# Editing a minibinder against an FRG domain-containing protein

Our target is an FRG domain-containing protein from Burkholderiales.

Here is its sequence, which may cover just one domain: MNLTTLTQREIGSPSDLITLSDMFEEMAVSGSSLLFRGQPSDYGNLQPTLARKVDGAPHGAVSILESQLLKSFRTHYANLPALPGDMPPAGHVHAASDVEVMSLMQHYEVPSRLLDWTQSIWVAAYFACASNSGKPGELWVMDETLLEVDPTGMPVEKIRDAVSKSVSSRPGDYHPSWGMPFLVVIEPIVNSRLQAQRGKLTASDYATYDHAQILWKLATKRTGGDHPGSSFGRYIFRPERKGDILRFLDTQKGVSARTLFPDIVGLGRFLGAEFEALRSQLL

And here is the 69-residue minibinder we start from: SKREELKQFLRNLEDFFGDNVPDEGEFFLIKGVLKRKFDFTDEEFEALRQFILESESAGGALEFVEANR

Modelled complex:
């Protein structure tokens, strides 16, 4: 797939982000369900963090690694001392599907094949701008309804269930008539307030596959090639504007490390950003 | 008022796109806003789209709409 035909419009100010928000808001009124993802560098793709960490390893080897991580997580989670009140109980995690456990693991920064999406363009903008200050950020947008259509004619809910239950054991083969793996939208474990803030997840049954490849092909098919960018797009934050965006998000939208991570970790991230701002201003 | 909101939206588009032309996906999104929020007809939107394409710029969109609506 040629990703150079994706929209690559720059977001040069908070005003630009507001304009984009206005453009997308009317899609929701027309029955669309938009999901946003922020990435802190201009990767130009939607490869999962796992794909970057395993650097081209074949799917079969990655899938074995994933199965061992899942087994390790379930085993050690069951043996943890008392958990904070917002953590799922061990029995829930033991019975959960592979994808549900992976979503919990990813919340605590274990690499996975999952990508997080939010229904808030402001939250996505935060993640695009909050780190890698010297590099561009990316804002990705997709219409979730793209994933309600099965490209091979199988019932979508059965595909979603199969991928969700045993994703780490799937063969990850390309479908001959479609030429790509499946991609599904899944819900995180609902017992965690922190996970509910993220909205939804995408998972491919091929562990390292770029989700953008599948989404772009679906958007192109939906529109007959006329306007796929209305259903799936990418926008770029200039590096020098990330600070202005973060300030706007905090002061005008109530989005910051404190509100997204309302614990000691979030306070640390907030004060780290304050250190950099104060150093630049005062020194 | 709706008139002032429309003016502000068109100024925001001019600022966002500058001397560039929206792509087809962006035009589709802009059409959605203009029709649903500001009651544009398909014909009014198409006239604006053709103006922007022929001008090779989003600049002047506000003046065009004010002159033709």

Every structure here is computed rather than measured, and so is every verdict on whether an edit strengthens, weakens or preserves binding.

## The binder's second helix

Let's begin with F28A. The binder's Phe28, in helix 2, rests against the target's Met27, His227 and Ser230. Relative to the template, meaning our best design so far, F28A makes a much poorer predicted binder. Alanine only grazes Ser230, and packing on the target's Thr19 and Met23 thins out elsewhere. A methyl group is probably too little side chain for this position. We keep Phe28.

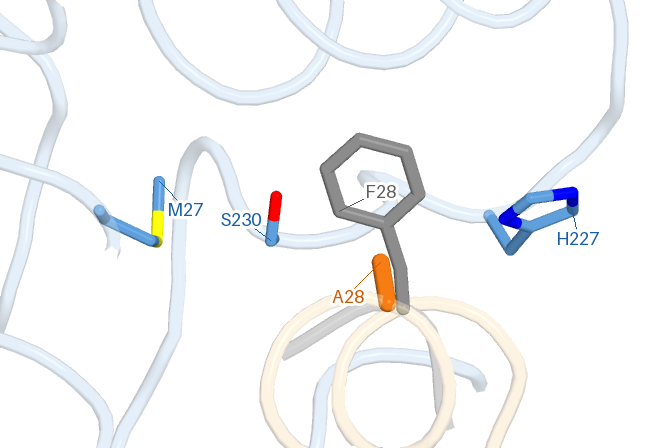
F28A beside the target's Met27, His227 and Ser230, with the old side chain gray, the new one orange and target residues blue. These views use one predicted model apiece and draw its polar contacts as dashes; the discussion ignores those that don't recur across predictions.

Next is I30F, in the same helix, where Ile30 just brushes the target's Met23. Under I30F, predicted binding is far worse. The ring does settle against Met23, but the binder's Glu26 comes off that methionine and its Asn12 leaves the target's Thr19. The extra bulk may displace neighbors, and Ile30 stays.

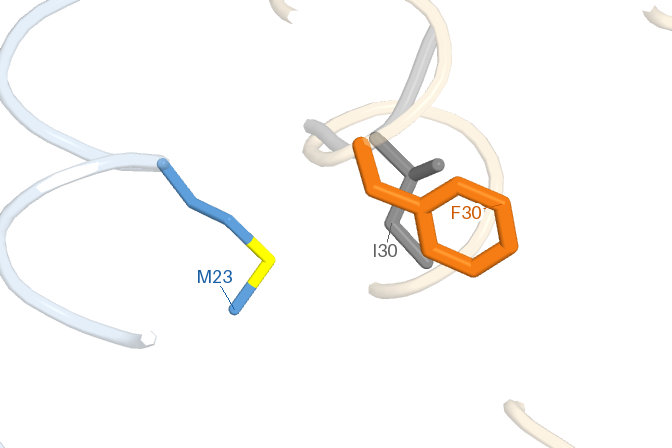
I30F with the target's Met23.

## The binder's loops

Now take V21Y, in the loop between helices 1 and 2. Val21 makes a backbone hydrogen bond to the target's Arg9. For this mutant, computed association is on par with the template, which we retain. Tyrosine keeps the bond, as you might expect of a backbone interaction, and its ring finds nothing new to hold.

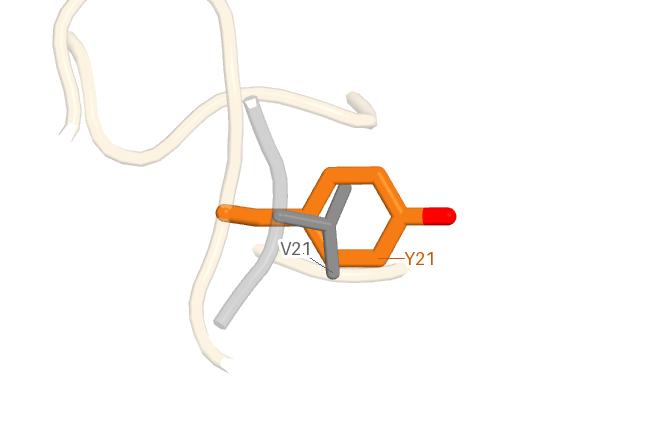
V21Y, with no target residue near enough to draw.

What about V21P, replacing the same hydrogen-bonded valine? If we introduce it, binding is predicted to improve. The bond survives, and the binder's Asn20 adds its own backbone hydrogen bond to the target's Arg9, although Phe28 slips off the target's Met27. Proline restricts the backbone, so it plausibly holds the loop in a shape that suits Arg9. This mutant becomes the template.

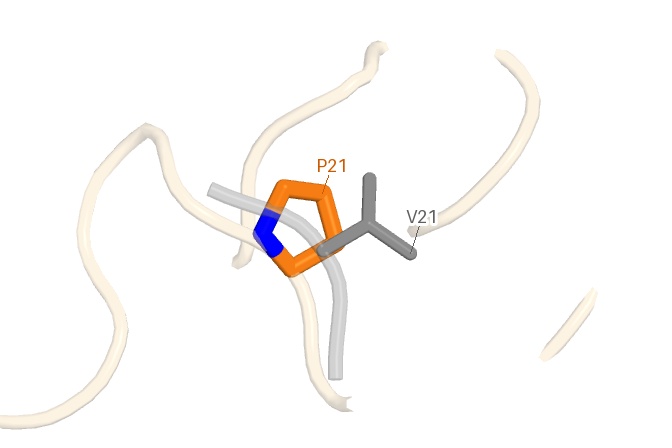
V21P, with no target residue in drawing range.

G59S changes a loop much later in the chain, where Gly59 has no lasting contact with the target. Compared with the template, this mutant is modelled as a far poorer binder, so we drop it. Serine makes no lasting contact either, and the binder's Asn12 loses the target's Thr19. The contacts hardly explain so large an effect; perhaps the loop needs glycine's backbone freedom.

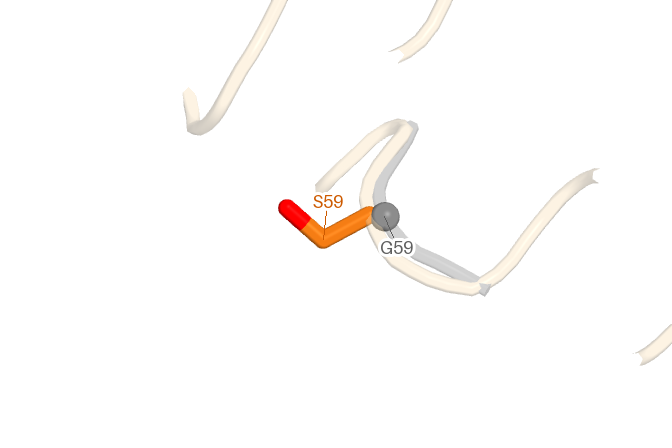
G59S, with no target residue close enough to show.

## Helix 2 and the loop leading into it

With I30R we return to the isoleucine that skims the target's Met23. Under this edit, computed binding is far worse. The mutant cannot be placed reliably on the target, so we have no contacts to read. Since phenylalanine also fares badly, the position seems to need a compact nonpolar side chain, and we keep isoleucine.

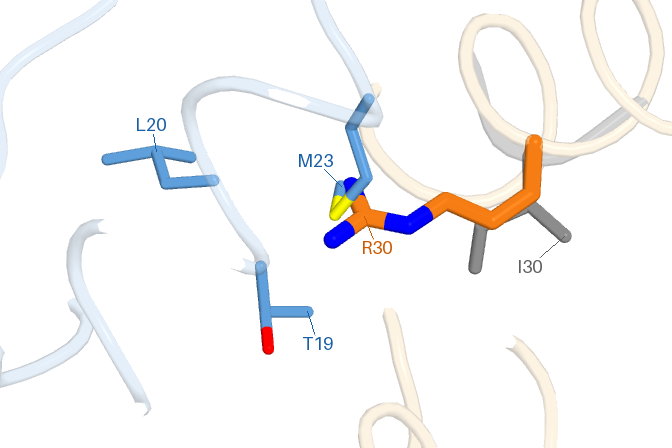
I30R laid onto the earlier design's pose, with the target's Thr19, Leu20 and Met23.

One turn along the helix comes V33E. Val33 lies against the target's Met23 and Glu26. For this mutant, predicted association is strongly disfavored relative to the template. Again no dependable binding geometry emerges. A carboxylate would probably be costly to bury against methionine, and the target's Glu26 may repel it. The template stands.

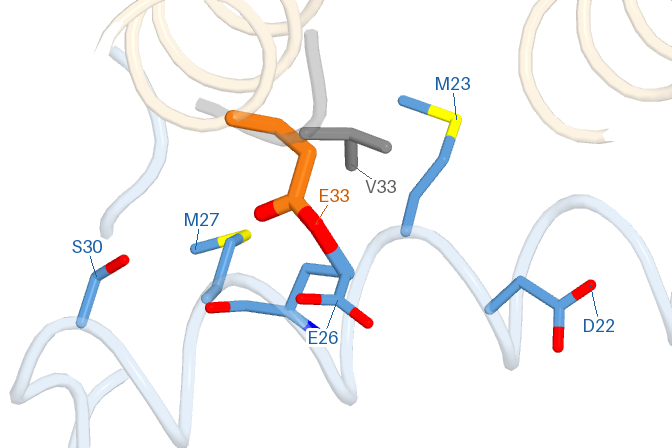
V33E with the target's Asp22, Met23, Glu26, Met27 and Ser30.

Back in the loop, P22V replaces a proline that only lightly meets the target's Arg9. If we make this edit, binding is expected to weaken sharply. Valine touches Arg9 just as lightly, but the binder's Asn20 loses its hydrogen bond there, and the binder's Glu26 leaves the target's Met23. Pro22 likely matters for the loop's shape, so it stays.

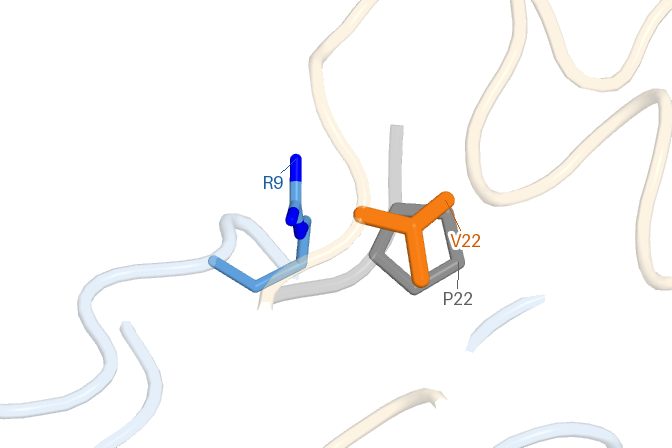
P22V with the target's Arg9.

Now consider F28K. In the current template, Phe28 leans on the target's His227 and Ser230. Relative to that template, F28K makes a better predicted binder, and we carry it forward. Lysine itself has no steady partner. The binder gives up contacts with the target's Thr7, Thr19 and Phe24, while the target's Asp22 gains packing from binder Phe9 and a salt bridge from binder Lys37.

Why should lysine differ so much from alanine? Simply removing the ring cannot be the answer. A long, charged side chain may sit comfortably in solvent and complement the acidic target helix, but the contacts don't settle this.

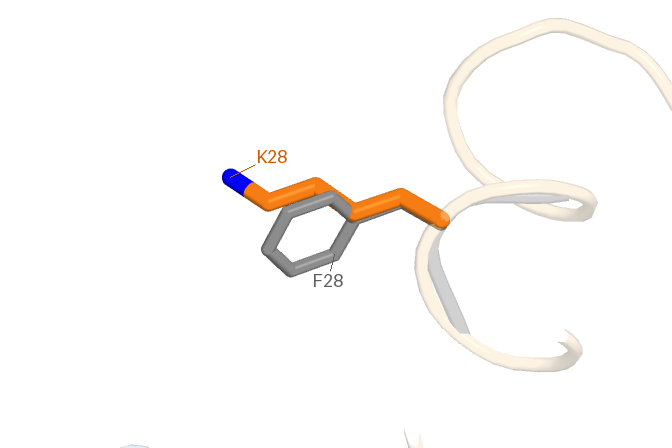
F28K, with the old binder laid onto the new pose and no target residue near enough to draw.

Our next edit is G32Y, at a helix 2 glycine that scarcely reaches the target's Glu26. Under G32Y, modelled binding is much worse. Tyrosine presses on the target's Glu26, Met27 and Ser30, and the binder shifts. Some new contacts form, but the binder's Phe17 and Glu26 both lose the target's Met23. We keep glycine, which probably lets the helices sit close together.

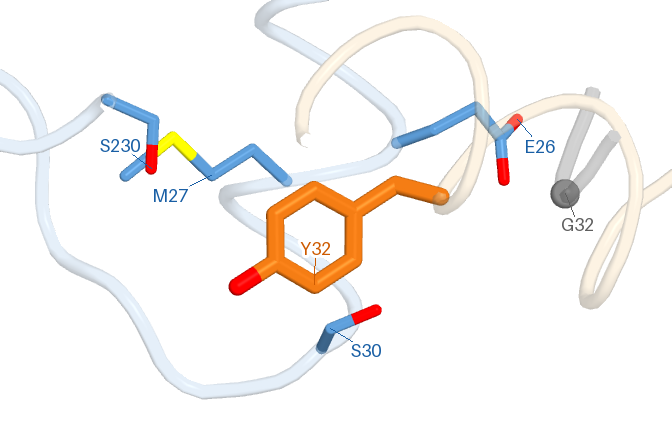
G32Y with the target's Glu26, Met27, Ser30 and Ser230.

## Around the target's Arg9

P21E revisits the loop position whose proline makes a backbone hydrogen bond to the target's Arg9. For this mutant, computed association is heavily disfavored against the template. Glutamate keeps that bond but forms no salt bridge. Meanwhile, binder Asn20 loses its bond to Arg9, and binder Phe17 leaves the target's Met23. This fits the idea that proline organizes the loop, though the added charge may also hurt. Pro21 remains.

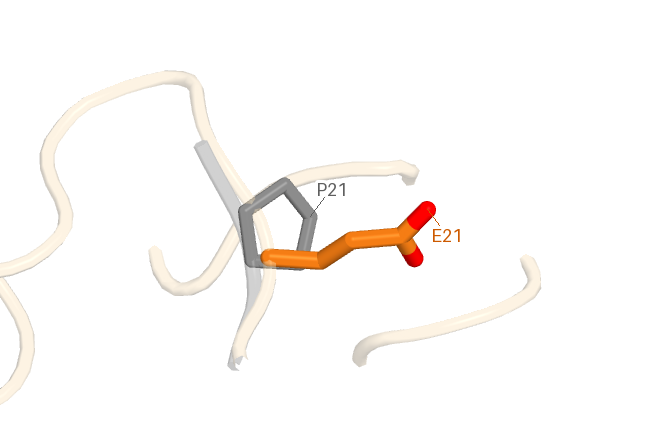
P21E, with no target residue close enough to show.

Now for E26A. The binder's Glu26, in helix 2, forms a salt bridge with the target's Arg9 and rests on its Met23. If alanine goes in, binding is predicted to weaken greatly. Alanine holds neither partner, and both of the loop's backbone bonds to Arg9 disappear. The glutamate, which we retain, may position the arginine for the loop to grip.

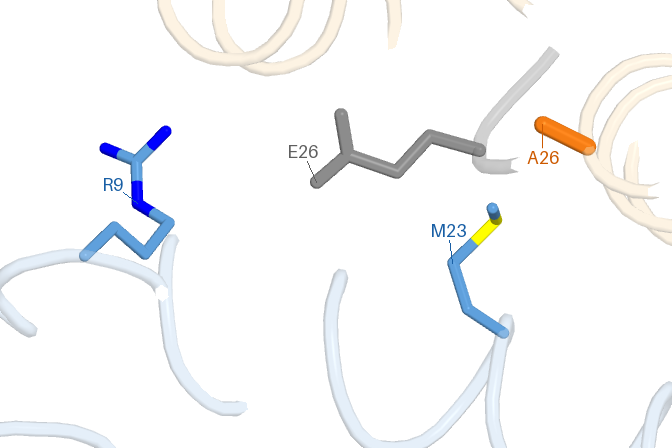
E26A with the target's Arg9 and Met23.

Over in helix 1, F17L replaces a ring that spans the target's Arg9 and Met23. Relative to the template, this edit makes a poorer predicted binder. Leucine still meets Arg9 but no longer Met23, suggesting that it takes the ring's reach to bridge the two. We stay with Phe17.

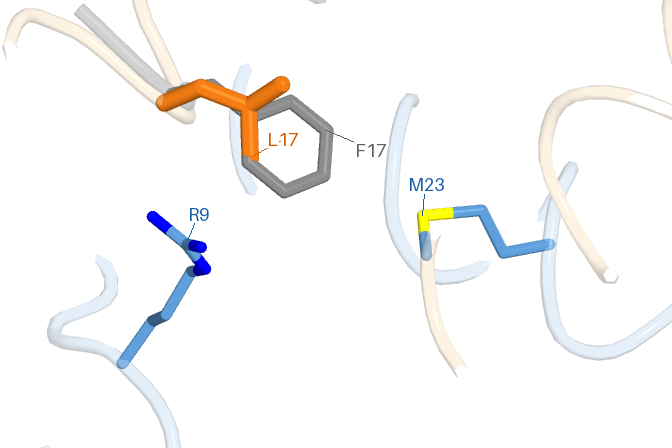
F17L with the target's Arg9 and Met23.

E26F returns to the binder glutamate that pairs with the target's Arg9 and lies on Met23. Under this edit, predicted binding is far worse. Phenylalanine keeps the Met23 contact, and the binder's Ile30 joins in, but the salt bridge is gone. Taken with alanine, this suggests that nonpolar packing cannot substitute for the charge pair. The template is unchanged.

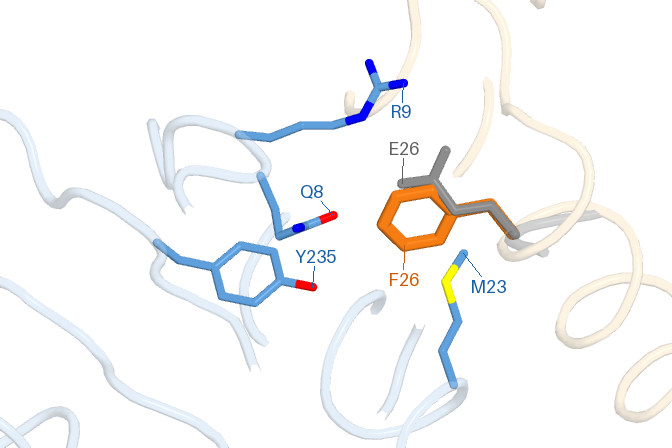
E26F with the target's Gln8, Arg9, Met23 and Tyr235.

## Around the target's Glu26

Farther along helix 2 we have R36K. Arg36 makes a salt bridge to the target's Glu26 and touches its Val29. For the lysine mutant, modelled association is strongly disfavored, so arginine stays. Lysine lies against that glutamate without forming the bridge, and it misses Val29. Positive charge alone seems insufficient; arginine's length and broad guanidinium group probably matter.

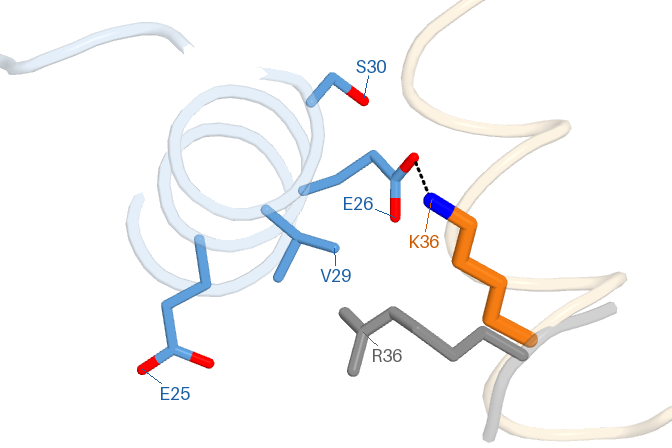
R36K with the target's Glu25, Glu26, Val29 and Ser30.

V33I adds one carbon to a valine that, in this template, sits against the target's Glu26. If we introduce it, binding is predicted to improve. Isoleucine reaches the target's Asp22 and Met23 as well as Glu26, though the binder's Lys37 loses its salt bridge to Asp22. It likely fills the space more fully, without the charge that glutamate brings here. We adopt the edit.

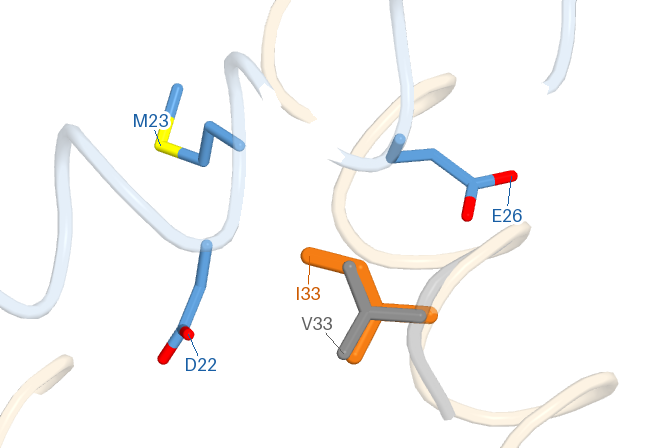
V33I with the target's Asp22, Met23 and Glu26.

## The interface as a whole

The best design overall carries V21P, F28K and V33I. It is predicted to bind far better than the starting design, with a confidently modelled interface.

Here is its sequence: SKREELKQFLRNLEDFFGDNPPDEGEFKLIKGILKRKFDFTDEEFEALRQFILESESAGGALEFVEANR

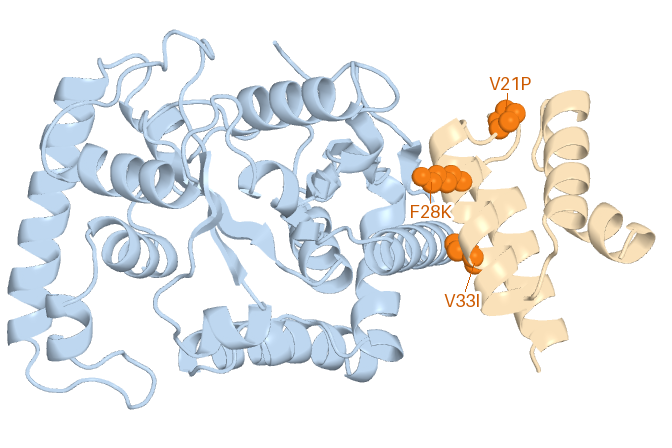
The final complex, with the target pale blue, the binder pale orange and the side chains changed from the start as orange spheres.

So what does this target want? The predictions favor a binder that surrounds the target's Arg9, with a glutamate at binder position 26 for the salt bridge and backbone hydrogen bonds from Asn20 and Pro21, apparently supported by Pro22. Two binder rings complete that site: Phe17 bridges to the target's Met23, while Phe16, never edited here, covers the target's Arg9, Asp16, Thr19 and Leu20.

Along the target's helix, the predictions favor well-fitted nonpolar side chains. The binder's Leu29, also unedited, and Ile33 cover the stretch from the target's Asp22 to Met27, and an arginine at binder position 36 pairs with the target's Glu26. At binder position 28, lysine is preferred to phenylalanine, and alanine fares worst.

In the binder, the predictions argue against extra bulk at 30 or 32, glutamate at 21 or 33, losing the salt bridges from 26 or 36, and replacing Pro22 or Gly59, however little those two touch the target.